# Reading a minibinder interface, one mutation at a time

Our target was a carrier domain-containing protein from Streptomyces.

Target sequence: MQHAHPASPHLTGVVKKILAAASEPPVDPGGLTDDEPLNGERLHINSLTLIGLLVQVEEETGVVLSDELFVGRSFATVADVTAIVEQSSEAAA

Starting minibinder: SLFYSNGPPSPAIIKEIMNAIQETIEKAEEEVKKAGLDKDEEAVRKAVEKALKDLVEEAKEDGYSDYFVDTLQEMAETILRKFLIILFLNNN

Computed backbone of the complex, before any changes:
């Protein structure tokens, strides 16, 4: 009965909205798939931009992203961003 | 008031702070890269840390509230720590 996918629709929507707005040029968040590369044809998001976006996600959703979650982790796609946000919200009590 | 609001800062304020921090870090990183020190974690940390401290000091000088300055400083410290982890700890 639990949602089979780890991320909630709210968190996924916020992440895609923020990623779309941060791209140069900005893109329509409705067009982003989970497999969309962060630095590819549509999105042009480098490491610093990504970190800033994740902090913005924290402020908008209330999720805390601990530093330990970033150790040994790489970010290639939208799904990678959603996964770290969901993992942090799952750990929040 | 003797203390700032318990409410979160508005999304517009968060975005403005995030943009200022990103621009500051990018500028500092560019200077370190021009000096050939972008692989030296201590050099990158010192340059970015100094630039962010200047940003926070500028906000204080411009008369921004303690709440705004605290938010700016907390976000700047968080972004810097995560930035360095990704740049240096996850890969040589």

All the structures here were computed, and the effects on binding are predictions that no experiment has tested.

## The target's helical face, from L48 to E59

We began on the binder's third helix, with M to K at position 75, where the methionine rested against the target's V55. This variant was predicted to bind more tightly than the starting design, so it became the parent, the best design so far and the basis for the next step.

The lysine kept the V55 contact and added a salt bridge to the target's E59. Elsewhere, binder Q22 gained a hydrogen bond to target T49, and binder I79 lost touch with V55. Lysine probably suited the spot because its carbon chain could lie against valine while its charged tip reached glutamate.

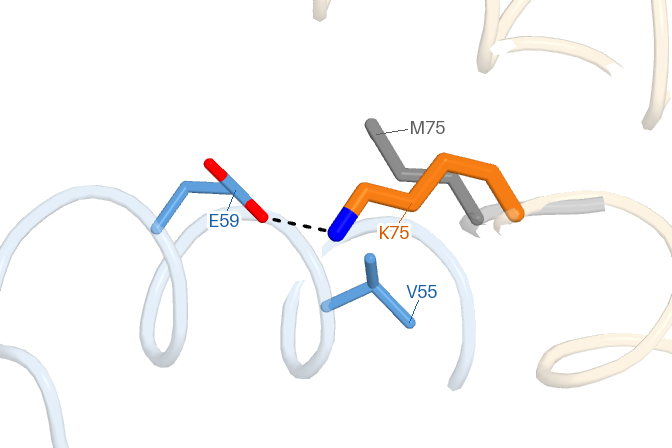
M to K at position 75, with the old side chain in gray, the new one in orange, and the target's V55 and E59 in blue. Dashes in these pictures mark polar contacts in a single prediction; the text goes by what most predictions agree on, which may be fewer bonds.

The next step was I to R at position 14, on the binder's first helix, where isoleucine touched the target's E59. The variant's predicted grip was looser than before, and the parent stayed.

Arginine did form a salt bridge with E59, while binder Q22 lost its hydrogen bond and binder I79 regained target V55. Perhaps the bridge added little because E59 already had a partner in the binder's K75.

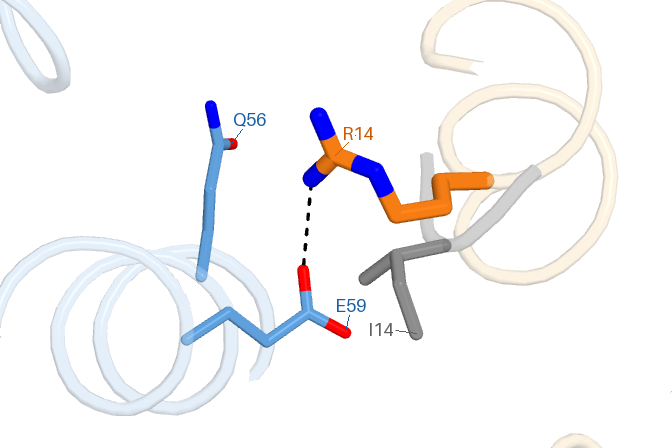
I to R at position 14, beside the target's Q56 and E59.

Then came F to A at position 83, on the third helix, where the aromatic ring lay against the target's L48 and I51. With alanine introduced, the predicted verdict for binding was severe impairment, and we kept phenylalanine. The variant could not be placed reliably on the target, so there were no new contacts to read. Removing the ring probably left a hollow beside those hydrophobic residues.

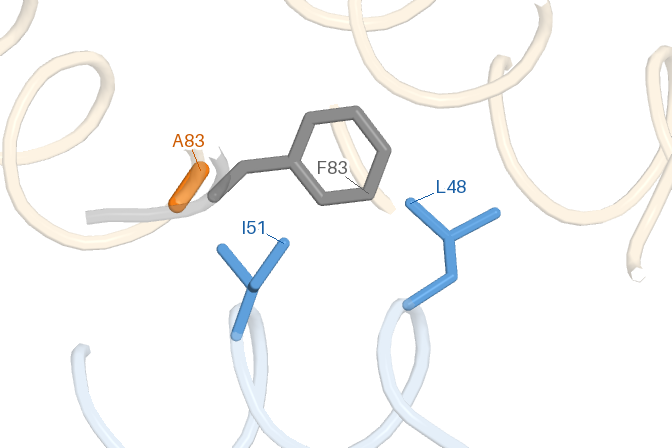
F to A at position 83, with the target's L48 and I51.

Back on the first helix, we had E to K at position 26. The glutamate had leaned on the target's L48. Given this mutation, the model expected greatly diminished binding, and E26 stayed.

No trustworthy complex emerged, and a contact with leucine did not explain why reversing the charge should matter so much. An effect on the binder's own fold was one possibility.

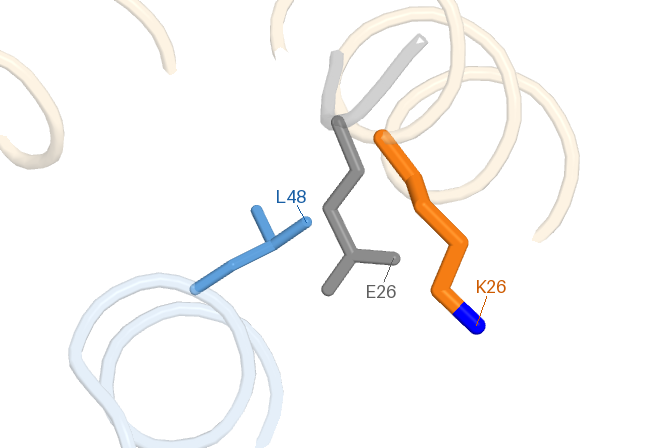
E to K at position 26, next to the target's L48.

On the same helix came M to H at position 18, where methionine covered the target's G52 and V55. This variant was predicted to bind far less tightly than the parent and was set aside. Its position on the target was uncertain. Glycine and valine offer little to a polar side chain, so histidine's rigid, polar ring was probably a poor match.

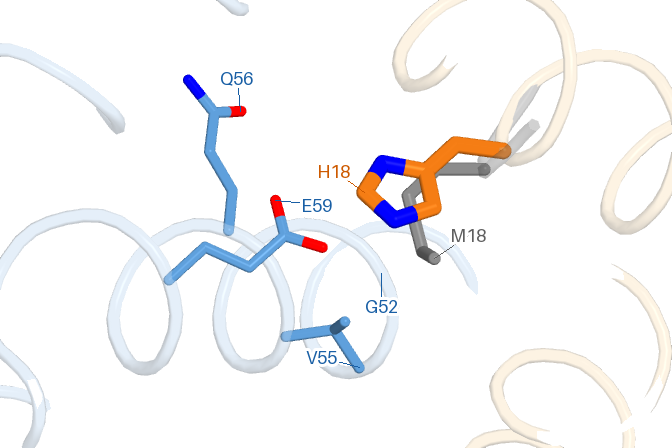
M to H at position 18, with the target's G52, V55, Q56 and E59.

Next was T to I at position 78, on the third helix, where threonine only grazed the target's V55. The modelled grip was about as tight as before, so the parent kept threonine. Isoleucine also just brushed V55, which suggested that this position sat too far toward the edge for added hydrophobicity to count.

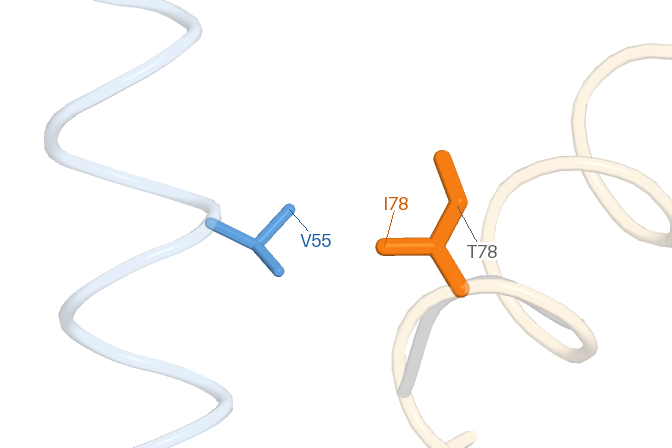
T to I at position 78, near the target's V55.

## Along the binder's third helix

That brought us to I to F at position 85. The isoleucine nestled against the target's D67, F70 and V71. With phenylalanine in place, the computed verdict was a large loss of binding, and the mutation was dropped. The model found no convincing way to seat this variant. Both residues are hydrophobic, so the likely trouble was the size and shape of the ring.

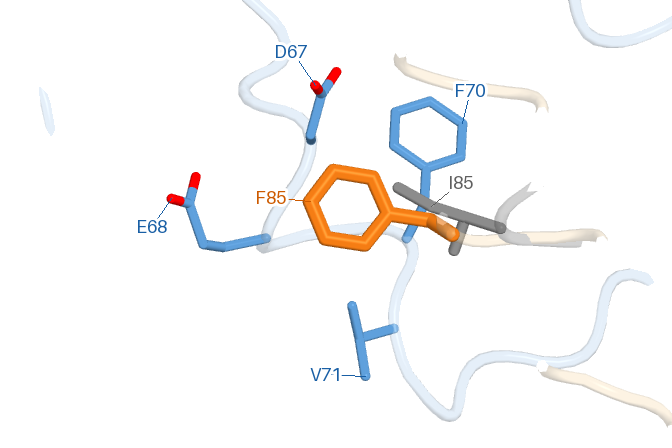
I to F at position 85, with the variant laid onto the parent's pose beside the target's D67, E68, F70 and V71.

A helical turn away came K to L at position 82. This lysine lay along the target's I51, L65 and F70, donated a hydrogen bond to the backbone of L65, and formed a salt bridge with D67. Given leucine, the model expected much weaker binding, so lysine remained.

No dependable bound structure came back. Leucine could offer hydrophobic surface, but its side chain could make neither polar interaction, which probably accounted for the loss.

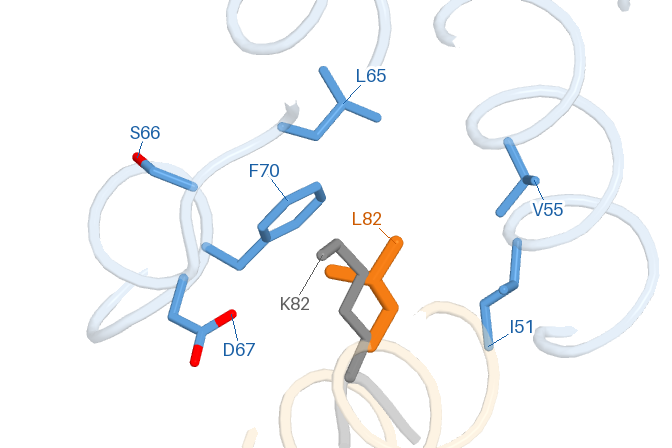
K to L at position 82, among the target's I51, V55, L65, S66, D67 and F70.

Next door we had R to A at position 81, where arginine rested against the target's D67 and formed a salt bridge with it. The variant was predicted to bind far less tightly than the parent and went no further. Its placement was unresolved, but the result suggested that the binder's K82 alone was not enough of a partner for that aspartate.

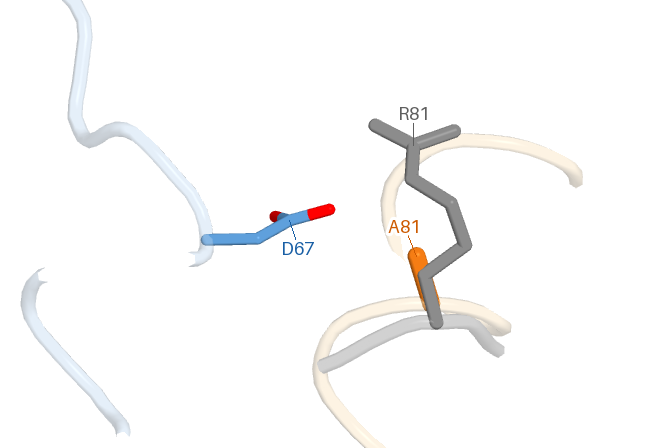
R to A at position 81, opposite the target's D67.

The following step was K to S at position 82, replacing the lysine that reached the target's I51, L65, D67 and F70. The predicted grip was much looser than before, and the parent stood. The model could not settle on a complex. Serine can form hydrogen bonds, but it was presumably too short to reach the lysine's partners, and it carried no charge.

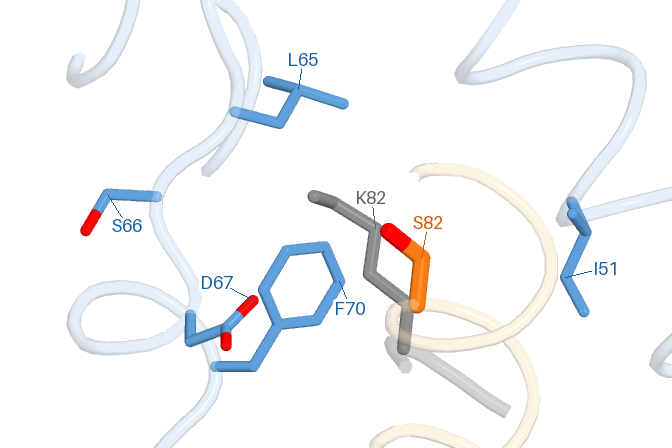
K to S at position 82, with the target's I51, L65, S66, D67 and F70.

Then came F to V at position 83, exchanging the ring that touched the target's L48 and I51 for a branched hydrophobic side chain. With valine introduced, the predicted verdict was heavily impaired binding, so F83 stayed. There was no reliable arrangement to inspect. Taken with alanine, this suggested that being nonpolar was insufficient here, and that the ring's bulk or reach mattered.

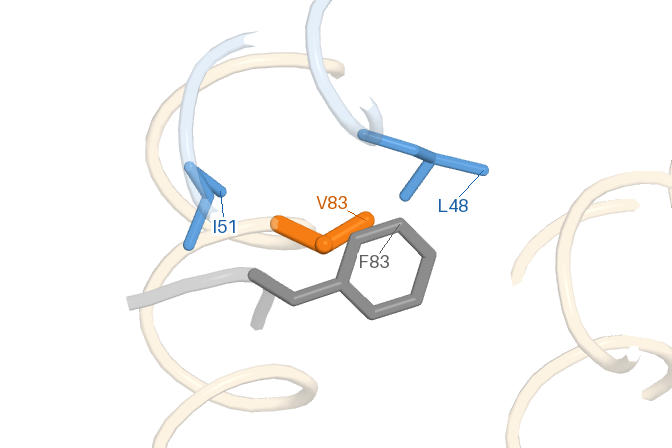
F to V at position 83, beside the target's L48 and I51.

We moved to K to S at position 75, where the parent's lysine touched the target's V55 and paired with E59. Given serine, the model expected sharply diminished binding, and we kept lysine. The variant had no well-defined place on the target, probably because serine gave up both the nonpolar reach and the charge.

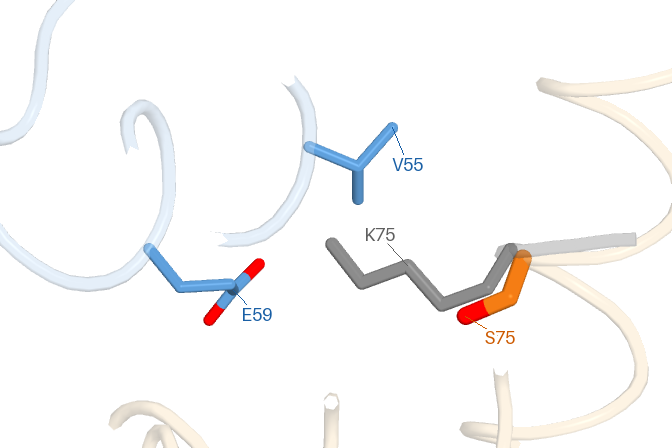
K to S at position 75, with the variant overlaid on the parent's pose near the target's V55 and E59.

Next came K to N at position 82, putting an amide where lysine met the target's I51 and F70, the L65 backbone and D67. This variant was predicted to bind far less tightly than the parent and was discarded. Its binding geometry remained uncertain. Like leucine and serine, asparagine is neutral and shorter than lysine, which pointed to a need for length, positive charge or both.

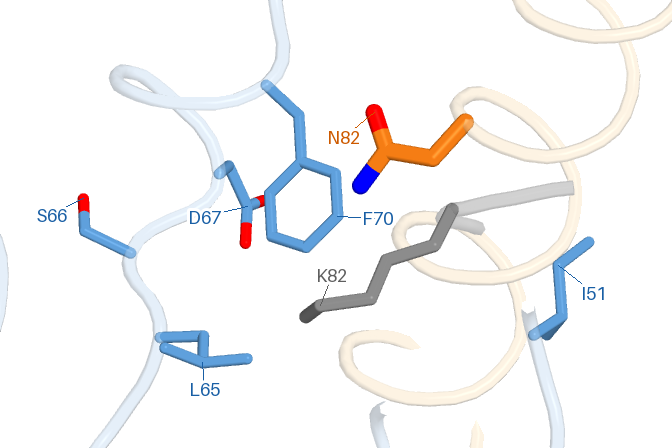
K to N at position 82, among the target's I51, L65, S66, D67 and F70.

After that we had K to T at position 75, again replacing the lysine that spanned the target's V55 and E59. The computed grip was far looser than before, leaving the parent unchanged. No credible complex was obtained. Threonine has a methyl group that serine lacks, but it apparently could not stand in for a long side chain such as methionine or, better, lysine.

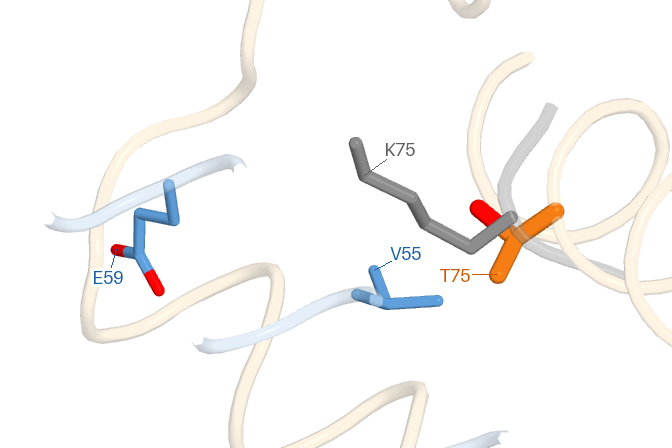
K to T at position 75, with the target's V55 and E59.

## The surfaces around the target's G52 and F70

On the binder's first helix came Q to I at position 22. The glutamine touched the target's L48 and made a hydrogen bond to T49. With isoleucine introduced, the predicted verdict for binding was improvement, and this variant became the parent.

Isoleucine kept the L48 contact without the hydrogen bond, and binder I79 returned to target V55. A hydrophobic neighbor for leucine was probably worth more than a hydrogen bond that water could also supply.

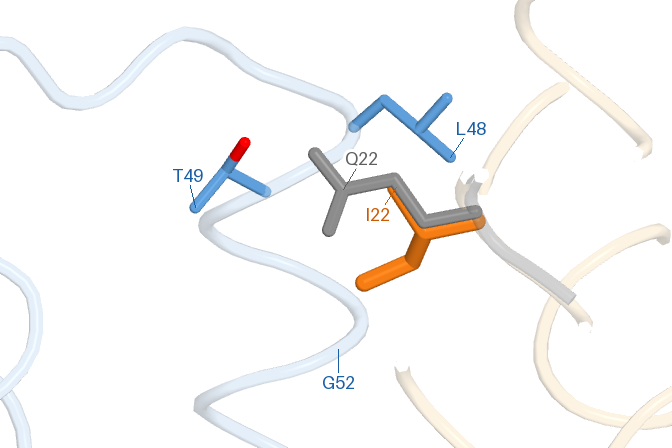
Q to I at position 22, beside the target's L48, T49 and G52.

The next step was I to M at position 86, on the third helix, where isoleucine sat against the target's I51, F70 and F75. Given methionine, the model expected improved binding, and the mutation was carried forward.

Methionine touched the same target residues, so the contacts alone did not explain the gain. Its flexible, unbranched chain may have fitted more closely against the aromatic rings.

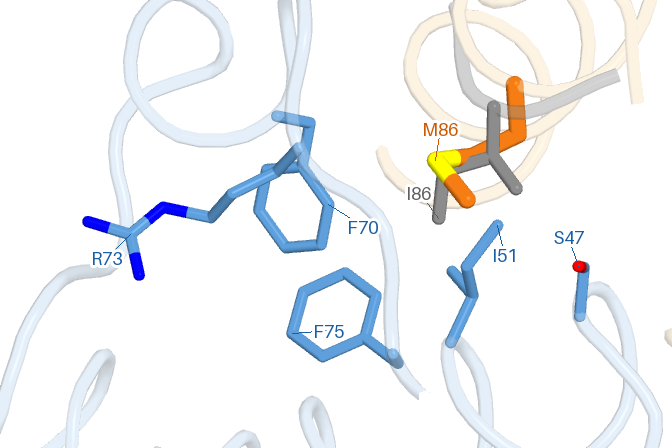
I to M at position 86, with the target's S47, I51, F70, R73 and F75.

Beside it came I to V at position 85, trimming the side chain that met the target's D67, F70 and V71. The variant was predicted to bind less tightly than the parent, so isoleucine stayed.

Valine held on to F70 and V71 but no longer reached D67. Since the larger phenylalanine had also fared poorly, this site seemed to prefer something close to isoleucine's size.

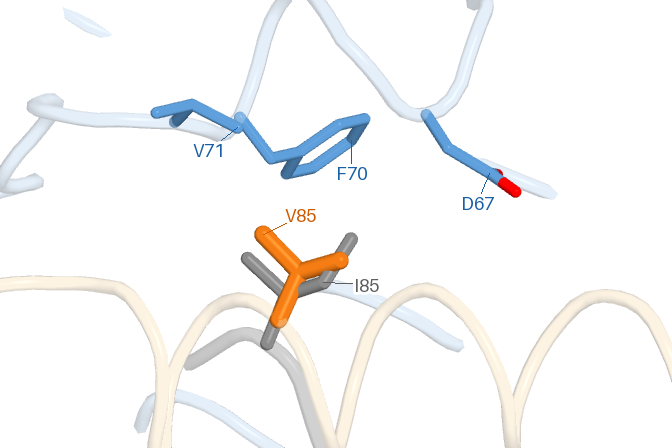
I to V at position 85, opposite the target's D67, F70 and V71.

We returned to the first helix with M to I at position 18, where methionine lay over the target's G52 and V55. The predicted grip was tighter than before, and this became the new parent.

Isoleucine kept those contacts and added target Q56, while binder I22 now reached G52 as well. Glycine leaves a shallow dip in a helix surface, and a compact nonpolar branch may have settled there better than flexible methionine or polar histidine.

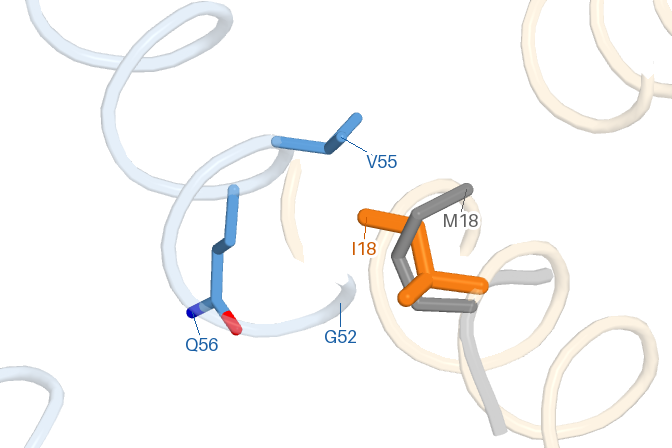
M to I at position 18, with the target's G52, V55 and Q56.

Then came K to R at position 82, on the third helix. The lysine still lay along the target's I51, L65 and F70, bonding to the L65 backbone and pairing with D67. With arginine introduced, the predicted verdict was essentially no change, and the parent kept lysine.

Arginine preserved all those interactions and added a salt bridge to target E58, with no evident benefit. That supported the idea that a long, positively charged side chain was what mattered here.

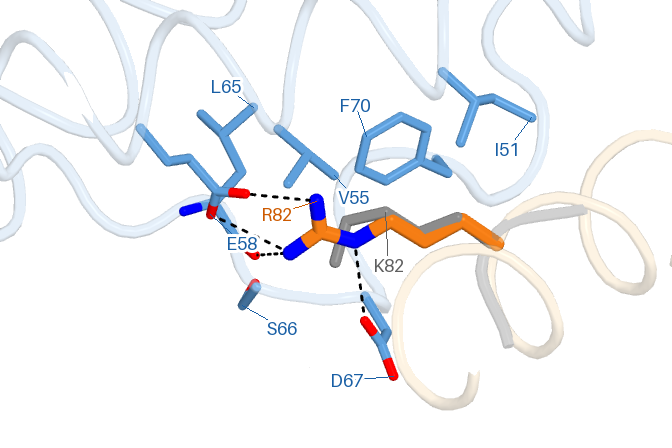
K to R at position 82, among the target's I51, V55, E58, L65, S66, D67 and F70.

## The interface as a whole

The best design in the series combined M to I at position 18, Q to I at position 22, M to K at position 75 and I to M at position 86. It was predicted to bind far better than the starting design.

Its sequence: SLFYSNGPPSPAIIKEIINAIIETIEKAEEEVKKAGLDKDEEAVRKAVEKALKDLVEEAKEDGYSDYFVDTLQEKAETILRKFLIMLFLNNN

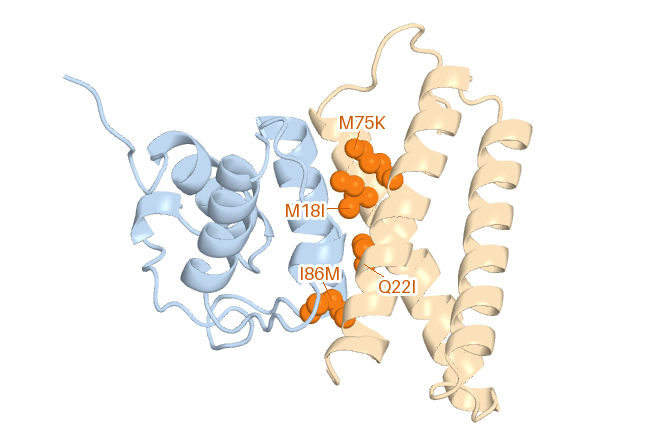
The whole final complex, with the target in pale blue, the binder in pale orange, and the side chains that differ from the start as orange spheres.

So what did this target want from a binder? The predictions favored well-fitted hydrophobic side chains: isoleucines at binder positions 18 and 22 around the target's G52, a bulky phenylalanine at 83 against L48, isoleucine at 85 against F70 and V71, and methionine at 86 against I51, F70 and F75. They also favored long, positive side chains facing the target's acids, with lysine at 75 for E59, and arginine at 81 and lysine or arginine at 82 for D67. The binder's K15, I25, I79 and N90 made modelled contacts too, but were never varied.

The predictions argued against short, neutral residues at binder positions 75, 81 and 82, small ones at 83, histidine at 18, and either phenylalanine or valine at 85. They also disfavored arginine in place of I14 and lysine in place of E26. Positive charge was favored at particular sites, where a long side chain could lie against the target and end beside an acidic partner.